# Side-chain swaps in a nanobody against a DUF3870 domain-containing protein

Target, a bacterial DUF3870 domain-containing protein: MDKPEDNIILFSGYAKLPTGITASEMYKVIGVVVLIDVEKEIITEADCTLATKLANRHISSALIGCTMKDGPDPLVRLVDQIYQGSAKKAIITALRIIYDKYRSYKDGMTPSALD

Starting nanobody, numbered sequentially along the chain: QVQLQESGGGLVQPGGSLRLSCAASGFTFSLNLMYWVRQAPEKGLEWVSTIVGFGFVKYYKDSVKGRFTVSRDNAKNTLYLQMNSLKPEDAAQYYCAKSKYGSGYGRLLNFSEEYRGQGTQVTVSS

Predicted structure:
């Protein structure tokens, strides 16, 4: 019976941040990574790839404890409020990717299943 | 009450393109997986594509992969299927669908537990 964290699953989302400069390096990739308790549907840990530790901690700590039950909109509103930097849209896109992956997981979908 | 209305079908030549639309109402669109299925004359329903809530996870039947693109616009409650390089084998009545409960597997849509519209006809001339 000792299977701690059986219901804690890692999900990630990455999004491009256009810089408006035409070149092979005209975008950054912004990542958000979460651990979700899939039975309680709550984010238990979070991390992101923002350039500074301060920005990373600010966003990551705000996501912890958020529910996934009602889709990503509560998380989107939170980020929209607390992050006024150029990566806002990329962070929001990453959260929506996480939701889609989470929902696919909860619905029993796998990438290679033909059932 | 769930309502789904497909449109955009028509007659095209082999190699042509069509864009199907599905207007949805009566449910929270962004929280629901959406499906495209099709039925050719004298054949059963065939799963074509699945798209998850925000369109970042998509699945396709192997025979349409690379030719068809599913998308959704959650602000307009609308599902799309862009069909390129159409073949005679793609001719069918196309339906958009949702699961009754939003559960299950992408390509394993339970047709007896789904909502579908009336469909739109795609004809590929030969």
């Amino acid at each position: 019976m000792d299977k701690p964290e059986d219901n804690i699953i890692l999900f990630s989302g990455y999004a491009k941040l256009p810089t408006g400069i035409t070149a092979s390096e005209m975008y950054k990739v912004i990542g958000v990574v979460v651990l979700i308790d899939v039975e309680k549907e709550i984010i238990t840990e979070a991390d992101c790839t923002l350039a500074t530790k301060l920005a990373n901690r600010h966003i990551s700590s705000a996501l912890i404890g958020c529910t996934m039950k009602d889709g990503p909109d509560p998380l989107v509103r939170l980020v929209d409020q607390i992050y006024q930097g150029s990566a806002k849209k990329a962070i929001i896109t990453a959260l929506r990717i996480i939701y889609d992956k989470y929902r696919s997981y909860k619905d029993g979908m796998t990438p290679s299943a033909l059932d | 009450q769930v309502q789904l209305q497909e449109s955009g079908g028509g007659l095209v030549q082999p190699g042509g393109s069509l864009r199907l639309s599905c207007a949805a109402s009566g449910f929270t669109f962004s929280l629901n997986l959406m499906y495209w299925v099709r039925q050719a004359p004298e054949k059963g329903l065939e799963w074509v594509s699945t798209i998850v809530g925000f369109g970042f996870v998509k699945y396709y039947k192997d025979s349409v992969k690379g030719r068809f693109t599913v998308s959704r616009d959650n602000a307009k409650n609308t599902l799309y299927l862009q069909m390129n390089s159409l073949k005679p084998e793609d001719a069918a009545q196309y339906y958009c669908a949702k699961s009754k409960y939003g559960s299950g597997y992408g390509r394993l849509l339970n047709f007896s537990e789904e909502y579908r519209g009336q469909g739109t006809q795609v004809t590929v001339s030969s």

All structures and changes in binding described here are computed predictions, not experimental observations.

1. The first trial makes the swap V57I in the starting nanobody, which serves as the template. V57 sits in CDR2, against the target's D100 and K101. Computed binding stays about level, and the template keeps valine. Isoleucine meets the same target residues, so its extra carbon seems to add little in this setting.

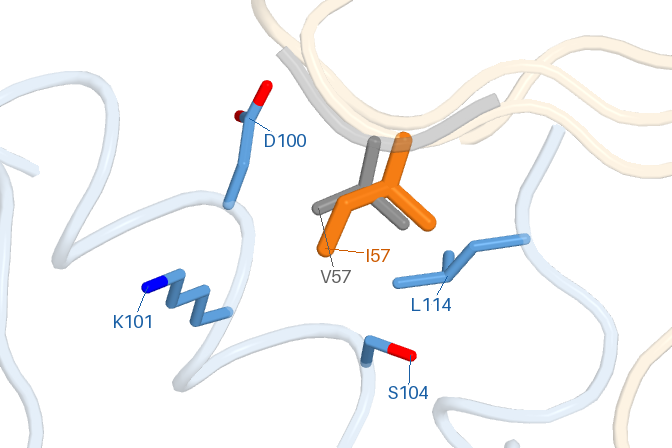
V57I beside target D100, K101, S104 and L114, with the old side chain in gray, the new one in orange and target residues in blue. In every panel, a dashed line is a polar contact in that particular model; the text goes by what most predictions agree on, which may be fewer bonds.

2. V57R puts a long, positively charged side chain in place of the same valine, next to target D100 and K101. The swap is expected to reduce affinity sharply and is dropped. The model cannot place this variant reliably on the target. Arginine might in principle pair with D100, but its length and the nearby charge of K101 probably count for more.

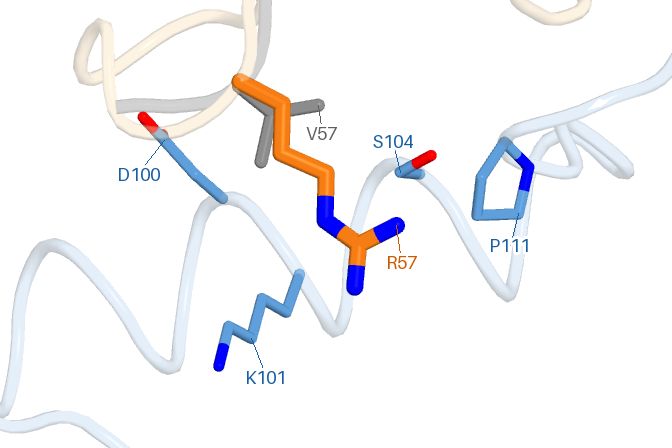
V57R overlaid on the template's pose, with target D100, K101, S104 and P111.

3. G55N adds a side chain to a CDR2 glycine whose backbone hydrogen-bonds to target D100. Computed binding goes down steeply, so glycine stays. There is no dependable bound structure to inspect. Glycine allows tight turns and close approaches, and asparagine may either distort the loop or crowd the target helix.

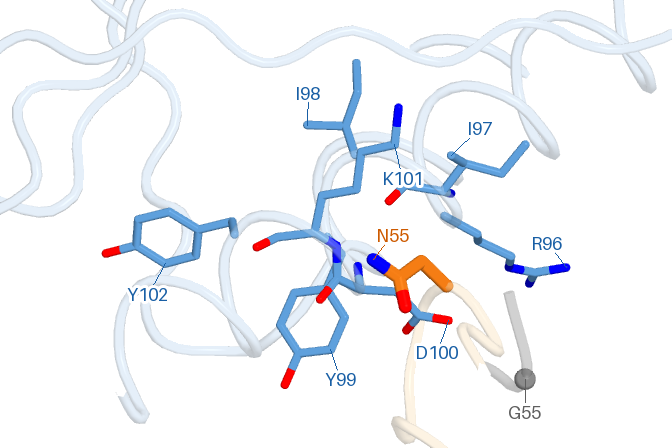
G55N overlaid on the template's pose, with the target stretch from R96 to Y102.

4. In CDR1, L31Y replaces a leucine that just grazes target D70, G71 and Y99. A large loss of affinity is predicted, and the template is unchanged. The variant's position on the target is uncertain, but a rigid aromatic ring may be too bulky for the space that leucine occupies.

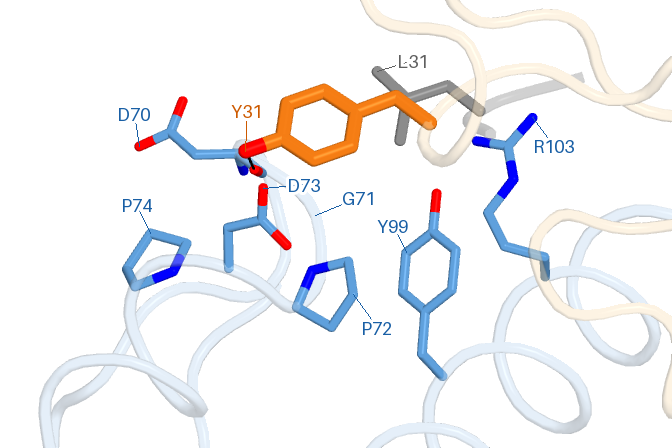
L31Y among target D70 to P74, Y99 and R103.

5. L31F tries a ring without the hydroxyl, replacing the same leucine at the edge of target D70, G71 and Y99. Computed binding again goes far down, and leucine is kept. No trustworthy complex emerges here either. Since phenylalanine and tyrosine fare alike, the ring is a likelier cause than the hydroxyl.

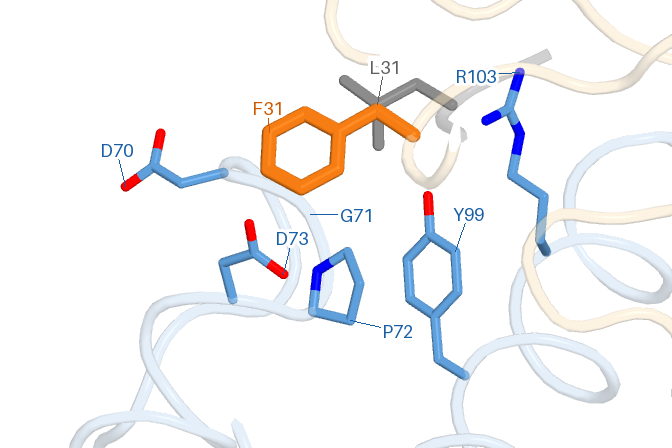
L31F with target D70 to D73, Y99 and R103.

6. G53A adds a methyl group to a CDR2 glycine in slight contact with target D100. This is expected to reduce affinity greatly and is not carried forward. The model finds no convincing way to dock the variant. As at binder position 55, the loop probably needs glycine's small size or backbone freedom to fit around D100.

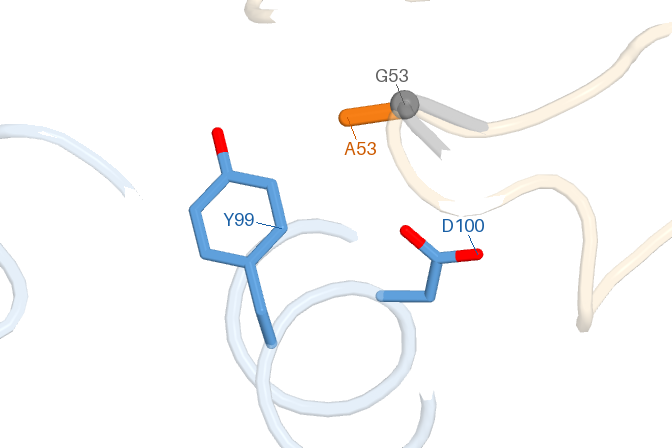
G53A overlaid on the template's pose, next to target Y99 and D100.

7. Y105R changes a CDR3 tyrosine that brushes target D107 and G108. Computed binding goes up, and this variant becomes the template. The arginine makes only light contact with D107, so direct contacts do not explain the gain. A general attraction between its positive charge and the aspartate is plausible, although no salt bridge appears.

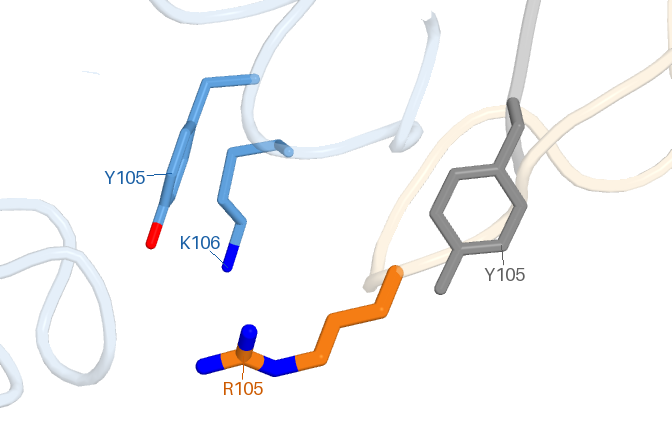
The binder's Y105R near the target's own Y105 and K106, with the earlier binder overlaid on the new pose.

8. L31F is now made in the template carrying Y105R, where the leucine lightly contacts target D70, G71, Y99 and R103. Predicted affinity falls, and the swap is set aside. The bound arrangement is again unreliable. A loss in both backgrounds supports the idea that this site suits an aromatic ring poorly.

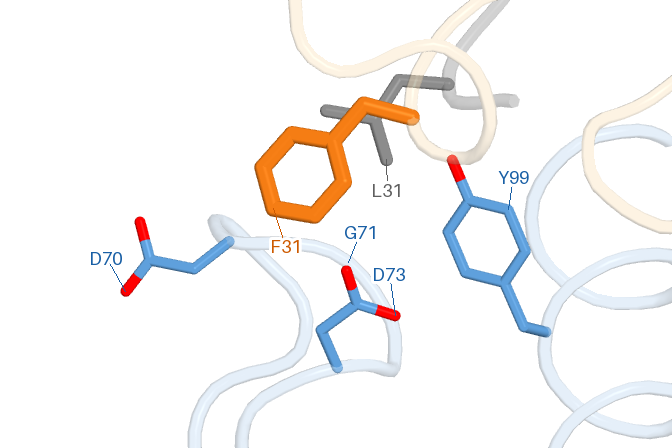
L31F near target D70, G71, D73 and Y99.

9. G106R replaces a CDR3 glycine that skims target D107, G108 and M109. Computed binding is essentially unchanged, so the template retains glycine. The arginine rests against M109 but forms no salt bridge with D107. The added contact may be too modest to repay the cost of ordering a long, flexible side chain.

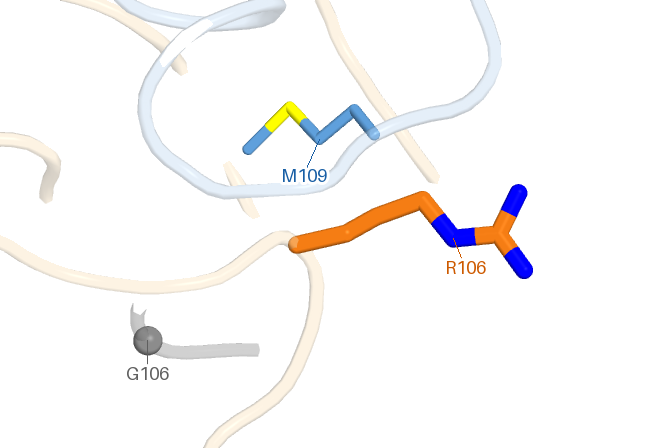
G106R beside target M109, with the earlier binder overlaid on the new pose.

10. L31E brings a negative charge to the CDR1 site where leucine lies loosely against target D70, G71, Y99 and R103. It is expected to reduce affinity, and leucine remains. The new residue's backbone hydrogen-bonds to R103, but its carboxylate ends up near target D73. Repulsion between the acids likely outweighs that bond.

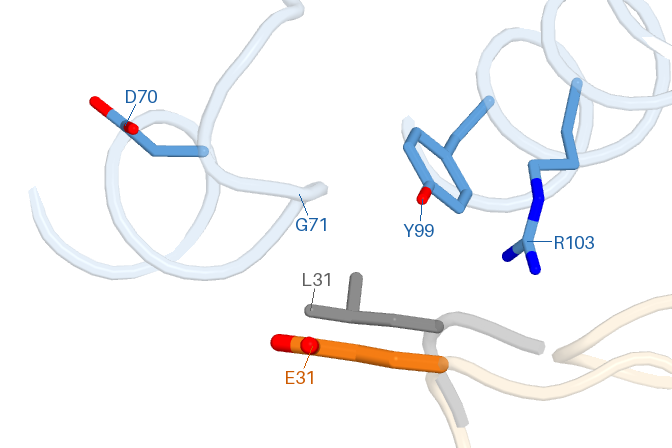
L31E with target D70, G71, Y99 and R103.

11. V52T exchanges a methyl for a hydroxyl on a CDR2 valine that leans on target D100 and R103. The swap is expected to enhance affinity and joins Y105R in the template. Threonine stays against D100 and now hydrogen-bonds to it, as does the backbone of binder G53, while binder V57 loosens its contact with that aspartate. Threonine keeps valine's branched shape, so the likely benefit is a polar partner for a carboxylate that the loop covers.

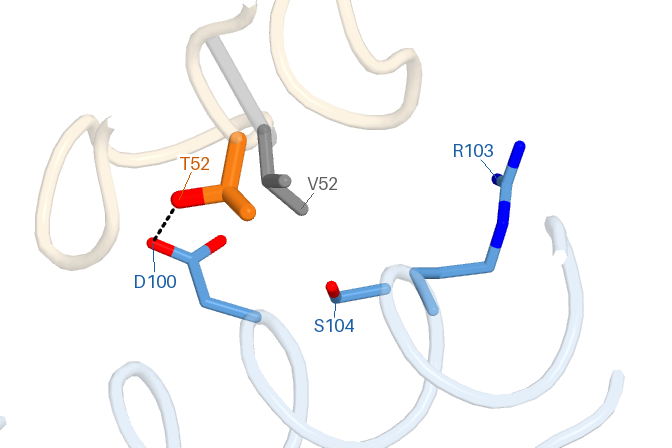
V52T beside target D100, R103 and S104.

12. V57K puts lysine in place of a valine that now only just reaches target D100 and K101. Computed binding goes down heavily, and the swap is discarded. With no reliable placement for the variant, the cause has to be inferred. The result matches V57R and suggests that a long, positive side chain is a poor neighbor for K101.

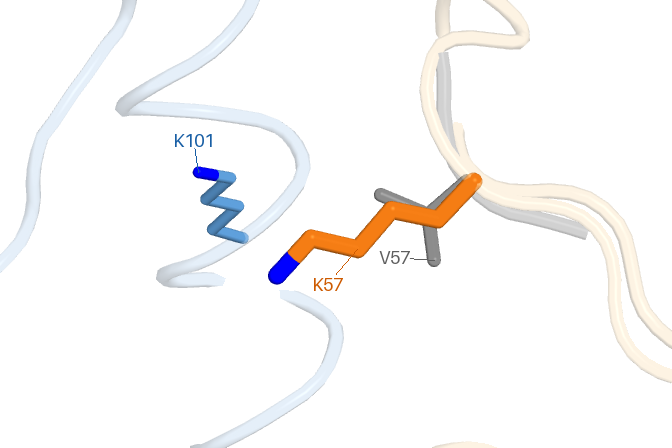
V57K overlaid on the template's pose, next to target K101.

13. V57I is tried on the current template, with the valine still in marginal contact with target D100 and K101. Computed binding goes up by a wide margin, and the template takes the swap. Isoleucine sits firmly against both residues. Elsewhere, binder framework residue W47 settles onto target M109, and binder Y101 onto target E41. The same swap is neutral in trial 1, so its value depends on context. The extra carbon may fill room opened by V52T, although Y105R also distinguishes the two backgrounds.

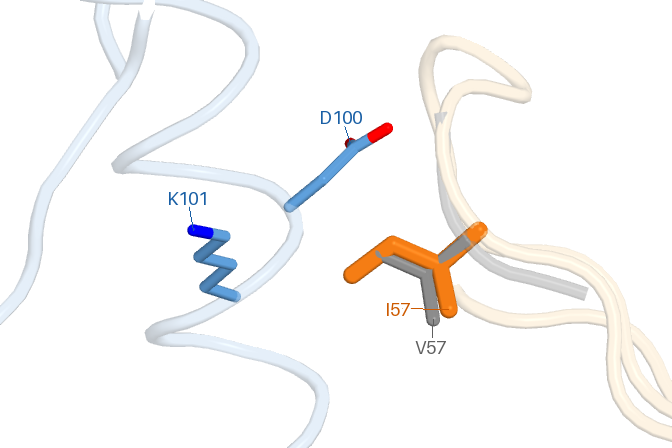
V57I with target D100 and K101.

14. Y59F removes the hydroxyl from a CDR2 tyrosine that hydrogen-bonds to target S104 and lies against M109. Predicted affinity holds steady, and tyrosine stays. Phenylalanine loses the hydrogen bond, keeps M109 and picks up target P111. Either the bond is worth little or the added nonpolar contact makes up for it.

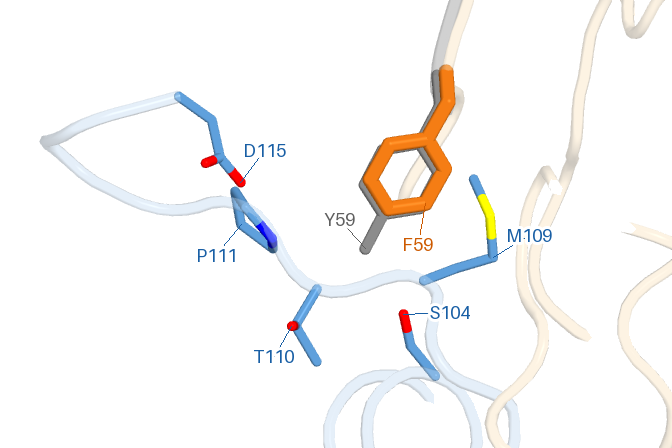
Y59F among target S104, M109, T110, P111 and D115.

15. G104K alters a CDR3 glycine that forms main-chain hydrogen bonds with the backbone of target K106 and D107. There is no appreciable change in computed binding, so the template stands. Lysine keeps the bond to K106, loses the one to D107 and bonds to the backbone of target Y105, while binder Y101 gains contact with K106. These changes appear to cancel.

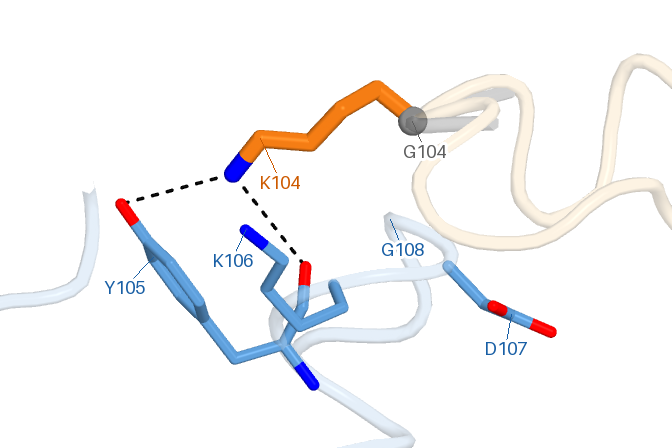
G104K alongside target Y105, K106, D107 and G108.

16. F54D substitutes aspartate for a CDR2 phenylalanine that nestles among target P72, R96, Y99 and D100, with its backbone hydrogen-bonded to D100. The swap is expected to reduce affinity severely and is not adopted. The model yields no credible complex. Aspartate could in theory pair with R96, but it gives up a broad nonpolar surface and probably brings a like charge close to D100.

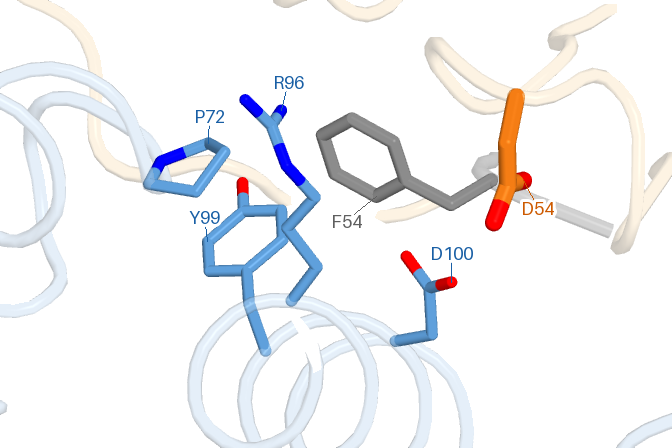
F54D with target P72, R96, Y99 and D100.

17. L31I shifts the branch point of the CDR1 leucine, which in this template rests on target G71 and Y99 and hydrogen-bonds to R103 through its backbone. Computed binding comes out much the same, and leucine is retained. Isoleucine preserves the Y99 and R103 interactions and trades G71 for P72, while binder Y59 gains a hydrogen bond to the backbone of target M109. The site seems to accept either aliphatic shape at this size.

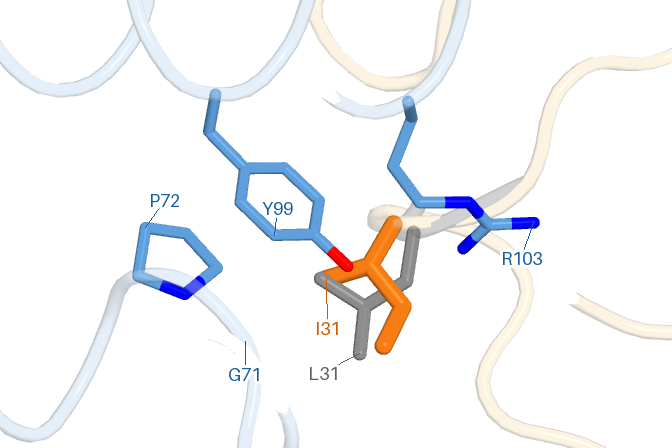
L31I beside target G71, P72, Y99 and R103.

The best design overall is the template from trial 13, which carries V52T/V57I/Y105R and is predicted to bind far more strongly than the starting nanobody.

Its sequence: QVQLQESGGGLVQPGGSLRLSCAASGFTFSLNLMYWVRQAPEKGLEWVSTITGFGFIKYYKDSVKGRFTVSRDNAKNTLYLQMNSLKPEDAAQYYCAKSKYGSGRGRLLNFSEEYRGQGTQVTVSS

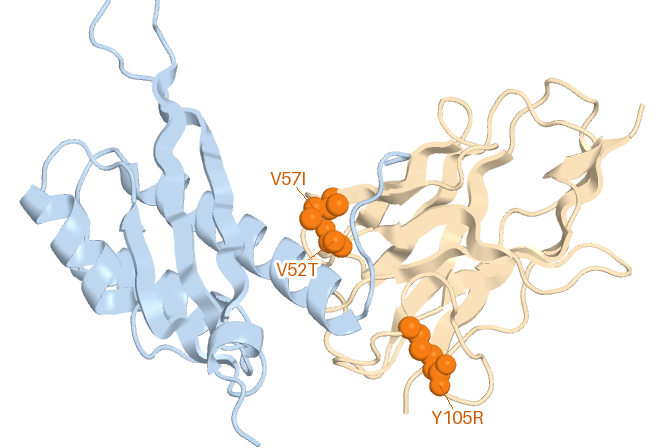
The whole final complex, with the target in pale blue, the binder in pale orange and the V52T/V57I/Y105R side chains as orange spheres.

For this target, the predictions favor a binder whose CDR2 wraps around target D100, offering hydrogen bonds from T52 and from the backbone of G53 through F56. That means threonine over valine at binder position 52, with glycine kept at 53 and 55. Nonpolar side chains surround this polar center: binder F54 lies against target P72, R96 and Y99, and binder F56, which no trial varies, against target T93, R96 and I97. With T52 and R105 in place, isoleucine is favored at binder position 57, against target D100 and K101.

Beyond that center, the predictions favor leucine or isoleucine at binder position 31, near target Y99, and accept tyrosine or phenylalanine at 59, against target M109. CDR3 holds target D107 mainly through backbone hydrogen bonds. Arginine is preferred to tyrosine at binder position 105, but further positive charge at 104 or 106 brings no computed gain. The binder changes to avoid, by these predictions, are aromatic or acidic residues at 31, added side chains at 53 or 55, an acid in place of the ring at 54, and long, positively charged residues at 57.